Target, a phosphoribosyltransferase domain-containing protein from unclassified Candidatus Bathyarchaeota: MSIGEKPIGWRQLHRLIGELADGIRASNFKPDIIIGLGRRGWVFARLLSDHLGVSDLITLHASIPIDVGRISLELRNRRILIAFDVEEAADALGDAIQNLRDYGASEIRTATLLLPRSSKIAVDYHHSLGEEVIYPWELHRRRGA

Starting minibinder, 77 residues: SAKEELKKLFEKVNKEFPKEVDMNPSFAANLVLALAPAVGSEEELKATIRSILKEYGVPSEYVEEIVEEVISIVKSN

Predicted complex (target, then binder):
Amino acid sequence: MSIGEKPIGWRQLHRLIGELADGIRASNFKPDIIIGLGRRGWVFARLLSDHLGVSDLITLHASIPIDVGRISLELRNRRILIAFDVEEAADALGDAIQNLRDYGASEIRTATLLLPRSSKIAVDYHHSLGEEVIYPWELHRRRGA
Amino acid sequence: SAKEELKKLFEKVNKEFPKEVDMNPSFAANLVLALAPAVGSEEELKATIRSILKEYGVPSEYVEEIVEEVISIVKSN
Repeated sequence: MSIGEKPIGWRQLHRLIGELADGIRASNFKPDIIIGLGRRGWVFARLLSDHLGVSDLITLHASIPIDVGRISLELRNRRILIAFDVEEAADALGDAIQNLRDYGASEIRTATLLLPRSSKIAVDYHHSLGEEVIYPWELHRRRGA
Repeated sequence: SAKEELKKLFEKVNKEFPKEVDMNPSFAANLVLALAPAVGSEEELKATIRSILKEYGVPSEYVEEIVEEVISIVKSN
């Protein structure tokens, strides 16, 4: 067949988010806070929050240096899920984890919706797919089709 | 809350078009709330909402009215 792009529809997004949440629940990890790292990460974090029953949602820019000091929630002894996208935020993920540890988080786990097979980043929760993905809210990327 | 208002709106859409539309109202409400700060403009948000409504089968002549209702709820917080 043809091209490397893999468009995701809204119904598929709903299913993939639900399956990701099921995996998190099956591991018995119960986060107190979900952090969305970057724009895609924020969308994932918001969508996961309902499935996981977590209301404490925070967004951080996916840029170094990560500024956790502006977070108004107490992080000490909290269990944190970081939702992110590899293309968007892989470079900032390590800094985010380190800063959250420095602020006393007791456990930090990571989730991405789709992990490219070429990626060497360790992620606790993910689906695996090929390299290129177009999300249904990324309308500018869909115009070339 | 904005979520409850959006959920009720999408429940009404499902009821109005029961043969055409099968949206999950809670998921759709969360999606709008996630996208409102994530996209760069109100026009981009409207275009995204149109895309959602069309994929779920809302008849084209009703799409713009529902988009405006969604935007009104989002702006009212």

The site is a mostly helical surface where the target's Trp10, Leu13, Trp42, Val43, Leu47 and Trp137 form a hydrophobic patch, bordered by Arg11, His14, Arg39, Arg46 and Asp50. The binder covers it mainly with helices 2 and 3. All structures and outcomes here come from computation, and none has been measured.

Is Leu31→Asp/Ala38→Tyr an upgrade? In binder helix 2, Leu31 rests against target Trp10 and Leu47, while Ala38 grazes target Arg39 and Val43. No, it is a predicted downgrade, so the starting design remains the current lead. Asp31 trades target Leu47 for a hydrogen bond to His14, and Tyr38 meets target Arg39 and Trp42. Putting a charge in the hydrophobic patch is the likelier cost.

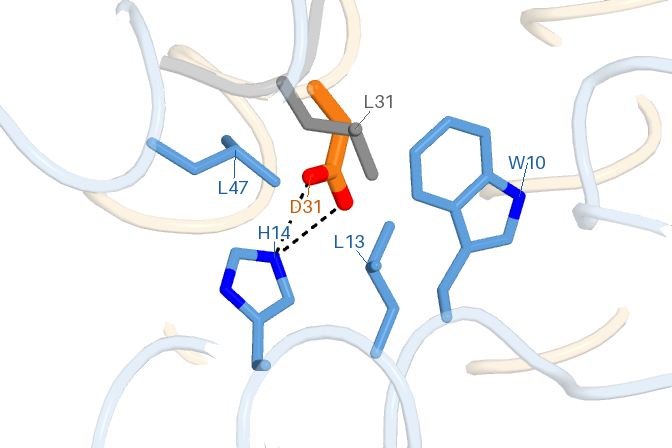
Leu31→Asp, with the old side chain in gray, the new one in orange, and target Trp10, Leu13, His14 and Leu47 in blue. Each close-up shows one of several predicted models, with close polar atoms joined by dashes; a bond that most other predictions lack is treated as absent in the text.

Would you expect Lys19→Asp/Asn24→Asp to destabilise the complex? Both are binder loop residues: Lys19 has no lasting target contact, and Asn24 touches target His14. No, the complex is predicted to be stabilised, and this mutant becomes the current lead. The contacts are unchanged and don't explain the gain, though extra negative charge may suit the target's nearby Arg11 and His14.

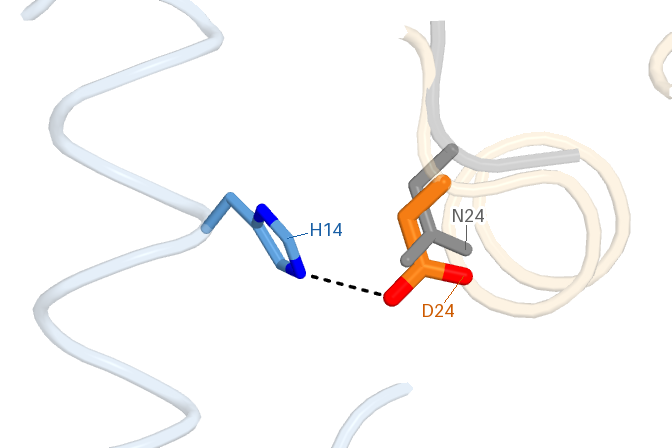
Asn24→Asp beside target His14.

Does binding go down after Asn30→His/Ala34→Glu? In helix 2, Asn30 hydrogen-bonds to target Asp50, and Ala34 nestles against target Val43 and Arg46. Yes, predicted binding drops sharply. No reliable bound arrangement emerges, but glutamate may be too large and charged for alanine's niche.

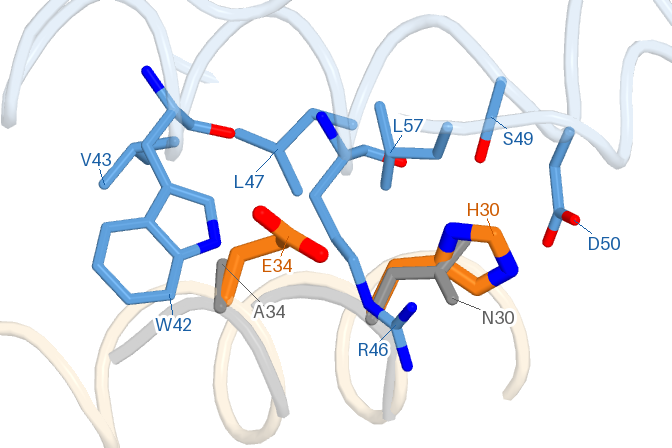
Asn30→His/Ala34→Glu overlaid on the earlier pose, with target Val43, Arg46 and Asp50.

True or false: Asp24→Leu/Phe27→Ile makes a weaker binder? Asp24 touches target His14, and Phe27, in helix 2, spans target Leu13, His14 and Leu47. True, it is predicted to be much weaker. The binder can't be placed with confidence, and either the lost charge or the lost ring could be responsible.

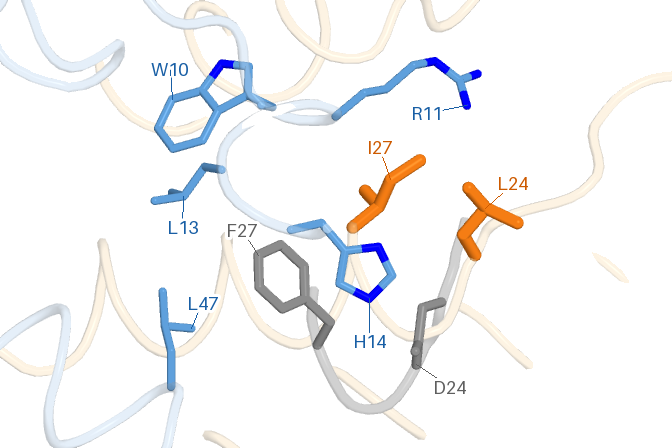
Asp24→Leu/Phe27→Ile overlaid on the earlier pose, with target Leu13, His14 and Leu47.

Should we expect Lys3→Gln/Glu55→Arg to leave binding intact, or change it? Lys3, in helix 1, forms a salt bridge with target Asp50. Glu55, in helix 3, lies against target Gly9, Trp10 and Arg11, hydrogen-bonding to the backbone of the latter two. Expect a large change for the worse. The mutant's position is uncertain, but glutamate probably caps the start of a target helix by accepting hydrogen bonds, which arginine's side chain cannot do.

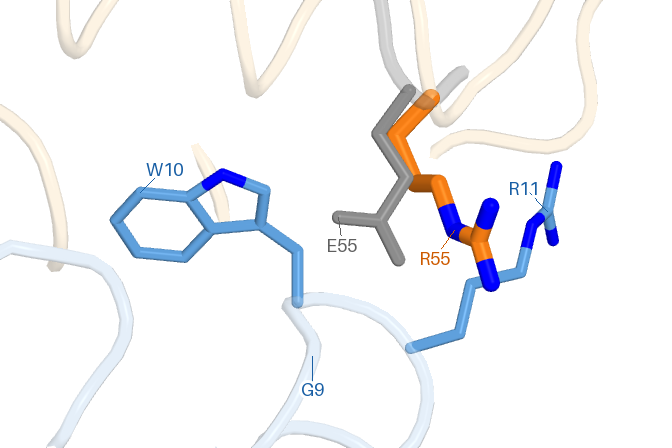
Glu55→Arg beside target Gly9, Trp10 and Arg11.

Is Asp24→Leu/Tyr56→Met an upgrade? Asp24 contacts target His14, and Tyr56, in helix 3, leans on target Arg11. No, the prediction is a steep downgrade. Leu24 only brushes His14, and Met56 has no steady partner. New contacts from binder Met23 to target Trp10 and from Phe27 to target Ile17 apparently can't compensate.

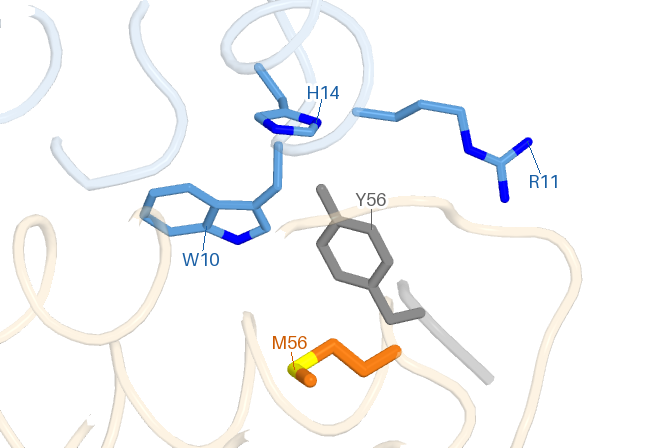
Tyr56→Met near target Trp10, Arg11 and His14.

Would you expect Phe27→Tyr/Tyr56→Trp to destabilise the complex? Phe27 sits on target Leu13, His14 and Leu47, and Tyr56 on target Arg11. Yes, the modelled complex is greatly destabilised. Tyr27 loses Leu13, Trp56 hardly reaches Arg11, and binder Asp24 leaves His14. Being aromatic seems insufficient at one or both positions.

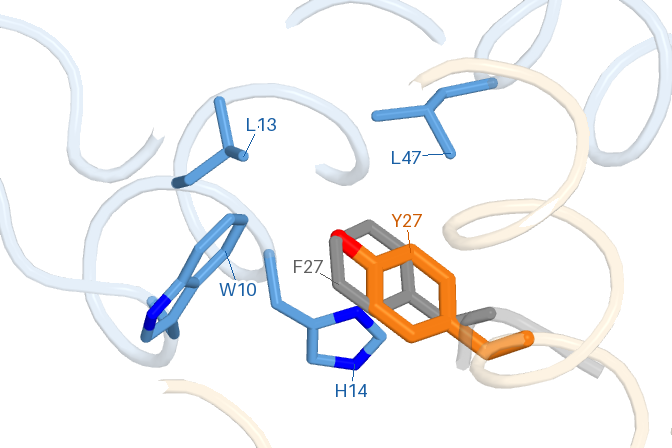
Phe27→Tyr among target Trp10, Leu13, His14 and Leu47.

Does binding fall with Phe27→Met/Leu33→Glu? Phe27 covers target Leu13, His14 and Leu47, while Leu33, further along helix 2, lies against target Arg46. Yes, predicted binding falls a long way. Glu33 makes a salt bridge with Arg46, but Met27 keeps only His14. The lost hydrophobic contact probably outweighs the new charge pair.

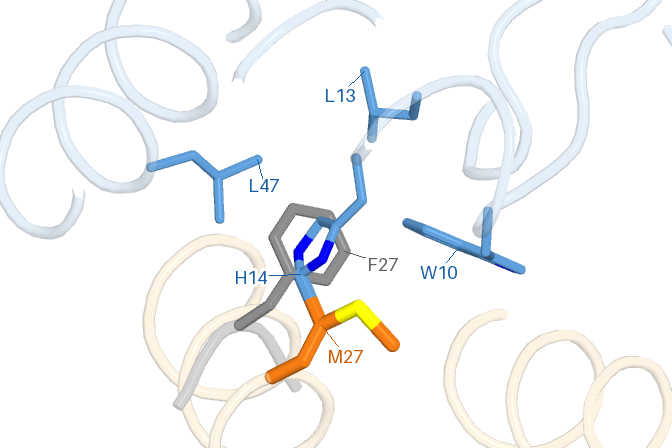
Phe27→Met with target Trp10, Leu13, His14 and Leu47.

True or false: Ser26→Arg/Pro37→Ile weakens the binder? In helix 2, Ser26 hydrogen-bonds to target Asp50, and Pro37 touches target Trp42. False, it is predicted to bind far more strongly and becomes the current lead. Arg26 adds a salt bridge to Asp50 and hydrogen-bonds to its backbone, while Ile37 retains Trp42. The charge pair is a plausible cause, though replacing proline may also steady the helix.

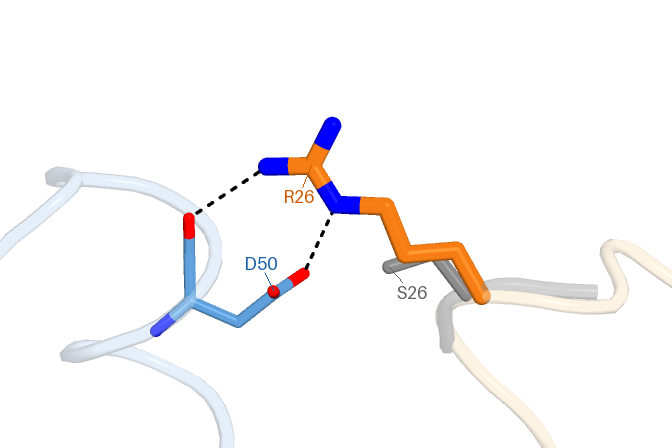
Ser26→Arg beside target Asp50.

Should Ala34→Asp/Glu55→Gly leave binding intact, or change it? Ala34 fits against target Val43 and Arg46, and Glu55 holds the backbone of target Trp10 and Arg11. Computed binding changes greatly for the worse. There is no dependable pose to inspect, but crowding a charge into a small niche and removing the likely helix cap could each hurt.

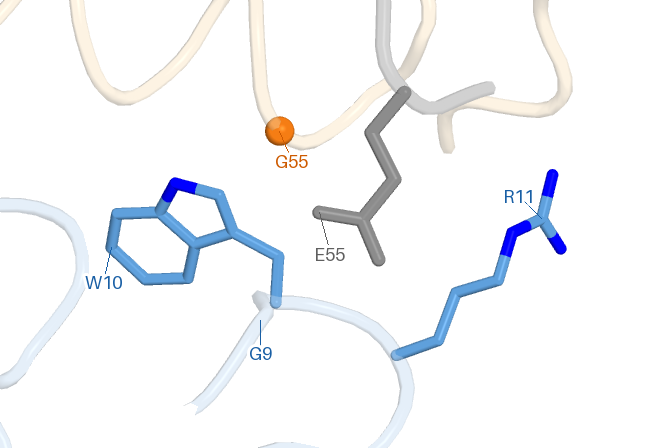
Glu55→Gly with target Gly9, Trp10 and Arg11.

Is Ala38→Tyr/Ile52→Tyr an upgrade? Ala38's backbone hydrogen-bonds to target Arg39, and Ile52, in helix 3, touches target Trp10. No, it is more of a predicted sidegrade, and the current lead stays. Tyr38 lies against target Arg39 and Trp137, and Tyr52 keeps Trp10. Gains and losses may cancel: binder Asp24 gains a hydrogen bond to target His14, for instance, while binder Leu35 loses Trp10.

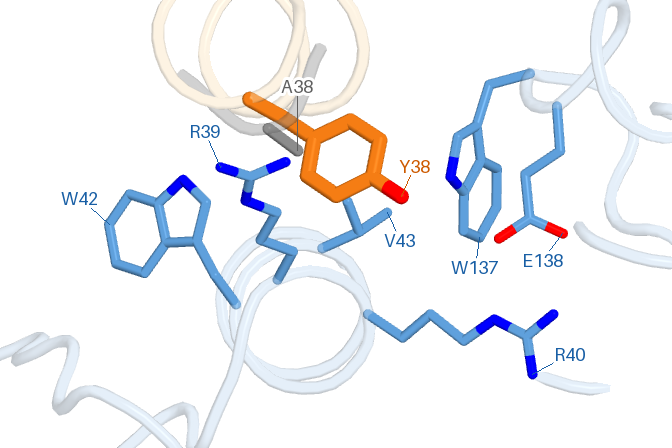
Ala38→Tyr near target Arg39, Trp42, Val43 and Trp137.

Would you expect Thr48→Ser/Glu61→Lys to destabilise the complex? Thr48, in helix 3, touches target Trp10 and Trp137, whereas Glu61, in helix 4, has no regular target partner. No, the complex is predicted to be more stable, making this the current lead. Ser48 keeps only Trp10, Lys61 makes no steady contact, and binder Glu55 settles back against target Arg11. These small shifts don't clearly explain the improvement.

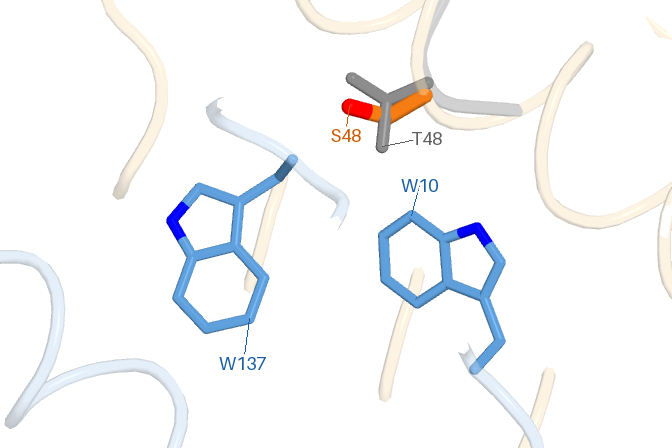
Thr48→Ser beside target Trp10 and Trp137.

Does binding go down after Asp22→Val/Phe27→Asn? The binder loop's Asp22 forms a salt bridge with target Arg11, and Phe27 contacts target Leu13, His14 and Leu47. Yes, predicted binding goes far down. Val22 merely skims Arg11, and Asn27 holds His14 but neither leucine. Losing the charge pair and the hydrophobic cover may both matter.

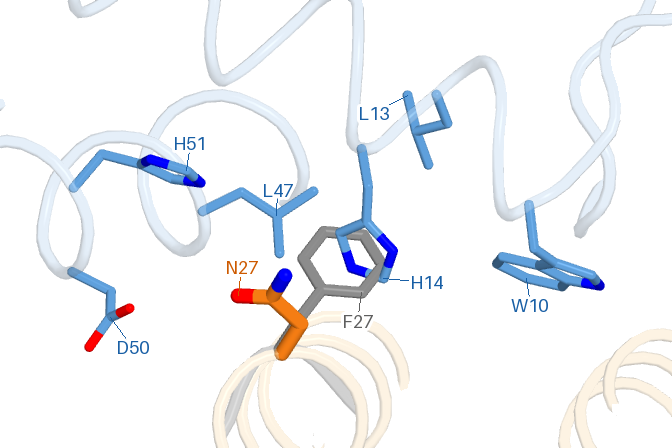
Phe27→Asn among target Leu13, His14 and Leu47.

True or false: Ile37→Met/Ala38→Trp makes a weaker binder? Ile37 rests on target Trp42, and Ala38 touches target Arg39, bonding to it through the binder backbone. True, modelled binding is much weaker. Met37 lets go, Trp38 makes only glancing contacts, and binder Glu44 loses target His140 and Arg141. Since tyrosine was tolerated at position 38 in one mutant, bulk alone is an incomplete explanation.

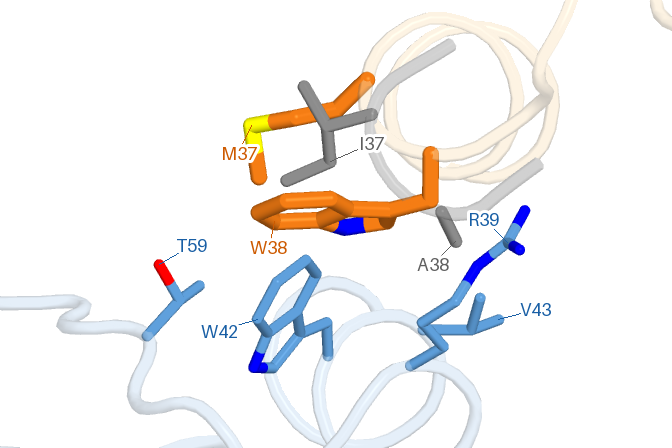
Ile37→Met/Ala38→Trp near target Arg39, Trp42 and Val43.

Should we expect Ala34→Trp/Ala38→Ser to preserve binding, or change it? Ala34 faces target Val43 and Arg46, and Ala38 meets target Arg39. Expect a change, much for the worse. The binder finds no convincing placement, plausibly because tryptophan cannot fit where helix 2 runs so close to the target.

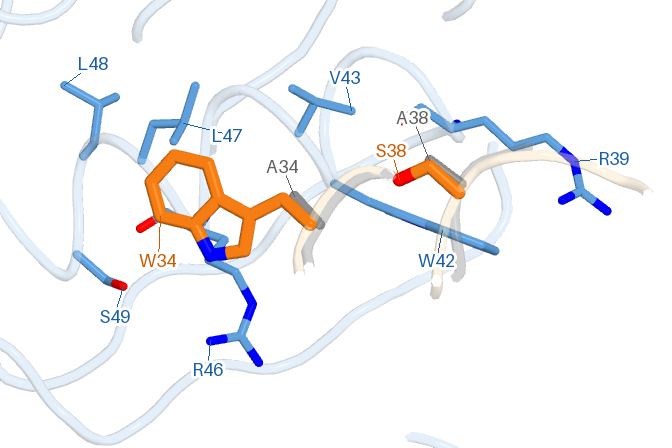
Ala34→Trp/Ala38→Ser overlaid on the earlier pose, with target Arg39, Val43 and Arg46.

Is Leu33→Glu/Val39→Lys an upgrade? Leu33 lies along target Arg46, and the binder loop's Val39 touches target Trp137. No, it is a large predicted downgrade. Glu33 again pairs with Arg46, while Lys39 gives up Trp137 and hydrogen-bonds through its backbone to target Arg39. Binder Glu44 also loses target His140 and Arg141. Charges seem a poor exchange for these hydrophobic contacts.

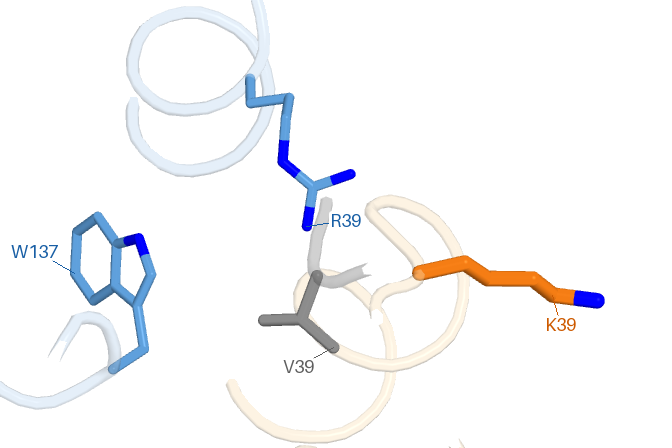
Binder Val39→Lys beside target Arg39 and Trp137.

Would you expect Asp24→Thr/Leu31→Phe to destabilise the complex? Asp24 touches target His14, and Leu31 touches target Trp10 and Leu47. Yes, heavy destabilisation is predicted. Both positions keep their partners, and Phe31 adds target Leu13, but binder Asp22 and Glu44 lose their salt bridges to target Arg11 and Arg141. The larger ring may shift the binder enough to loosen its edges.

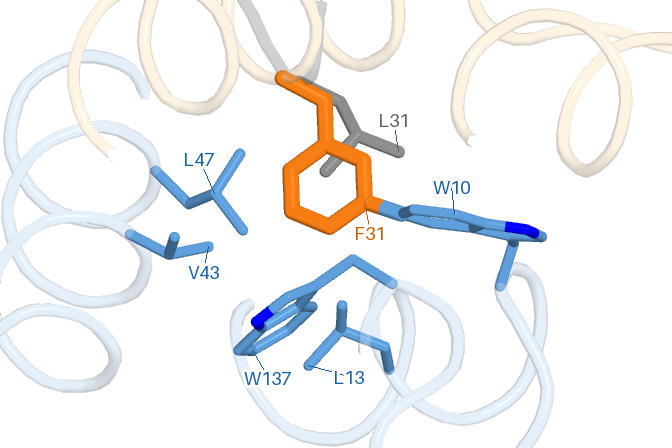
Leu31→Phe among target Trp10, Leu13, Val43, Leu47 and Trp137.

The best design overall carries Lys19→Asp/Asn24→Asp/Ser26→Arg/Pro37→Ile/Thr48→Ser/Glu61→Lys. It is predicted to bind far better than the start, with a confidently modelled interface.

Its sequence: SAKEELKKLFEKVNKEFPDEVDMDPRFAANLVLALAIAVGSEEELKASIRSILKEYGVPSKYVEEIVEEVISIVKSN

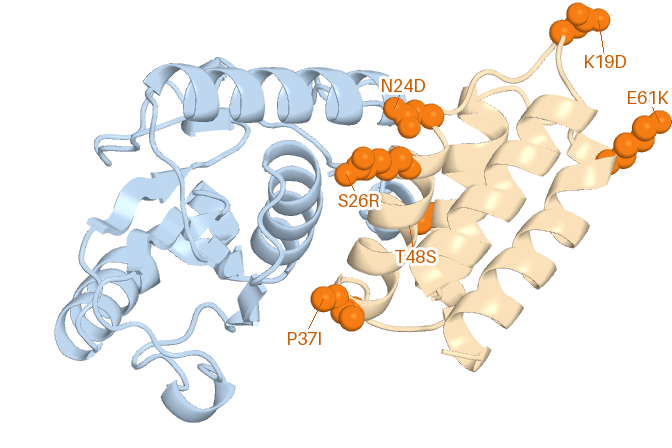
The final complex, with the target in pale blue, the binder in pale orange, and side chains that differ from the start as orange spheres.

For this target, the predictions favor a closely fitted hydrophobic centre. Binder Phe27, Leu31 and Leu35 cover target Trp10, Leu13, Leu47 and Trp137, while a small Ala34 sits against target Val43 and Arg46. Binder Leu33, Ile37, Val39 and Ile52 extend that nonpolar surface.

Around it, they favor complementary polar groups: binder Arg26 and Asn30 at target Asp50, Asp22 and Asp24 by target Arg11 and His14, Glu44 at target Arg141, and Glu55 on the backbone of target Trp10 and Arg11, with binder Tyr56 alongside.

Because the edits come in pairs, individual blame remains an inference. Still, the predictions argue against replacing Phe27 or Glu55, enlarging Ala34, removing the loop's acids, or putting charges at binder positions 31, 33 and 39, even when a new hydrogen bond or salt bridge is on offer.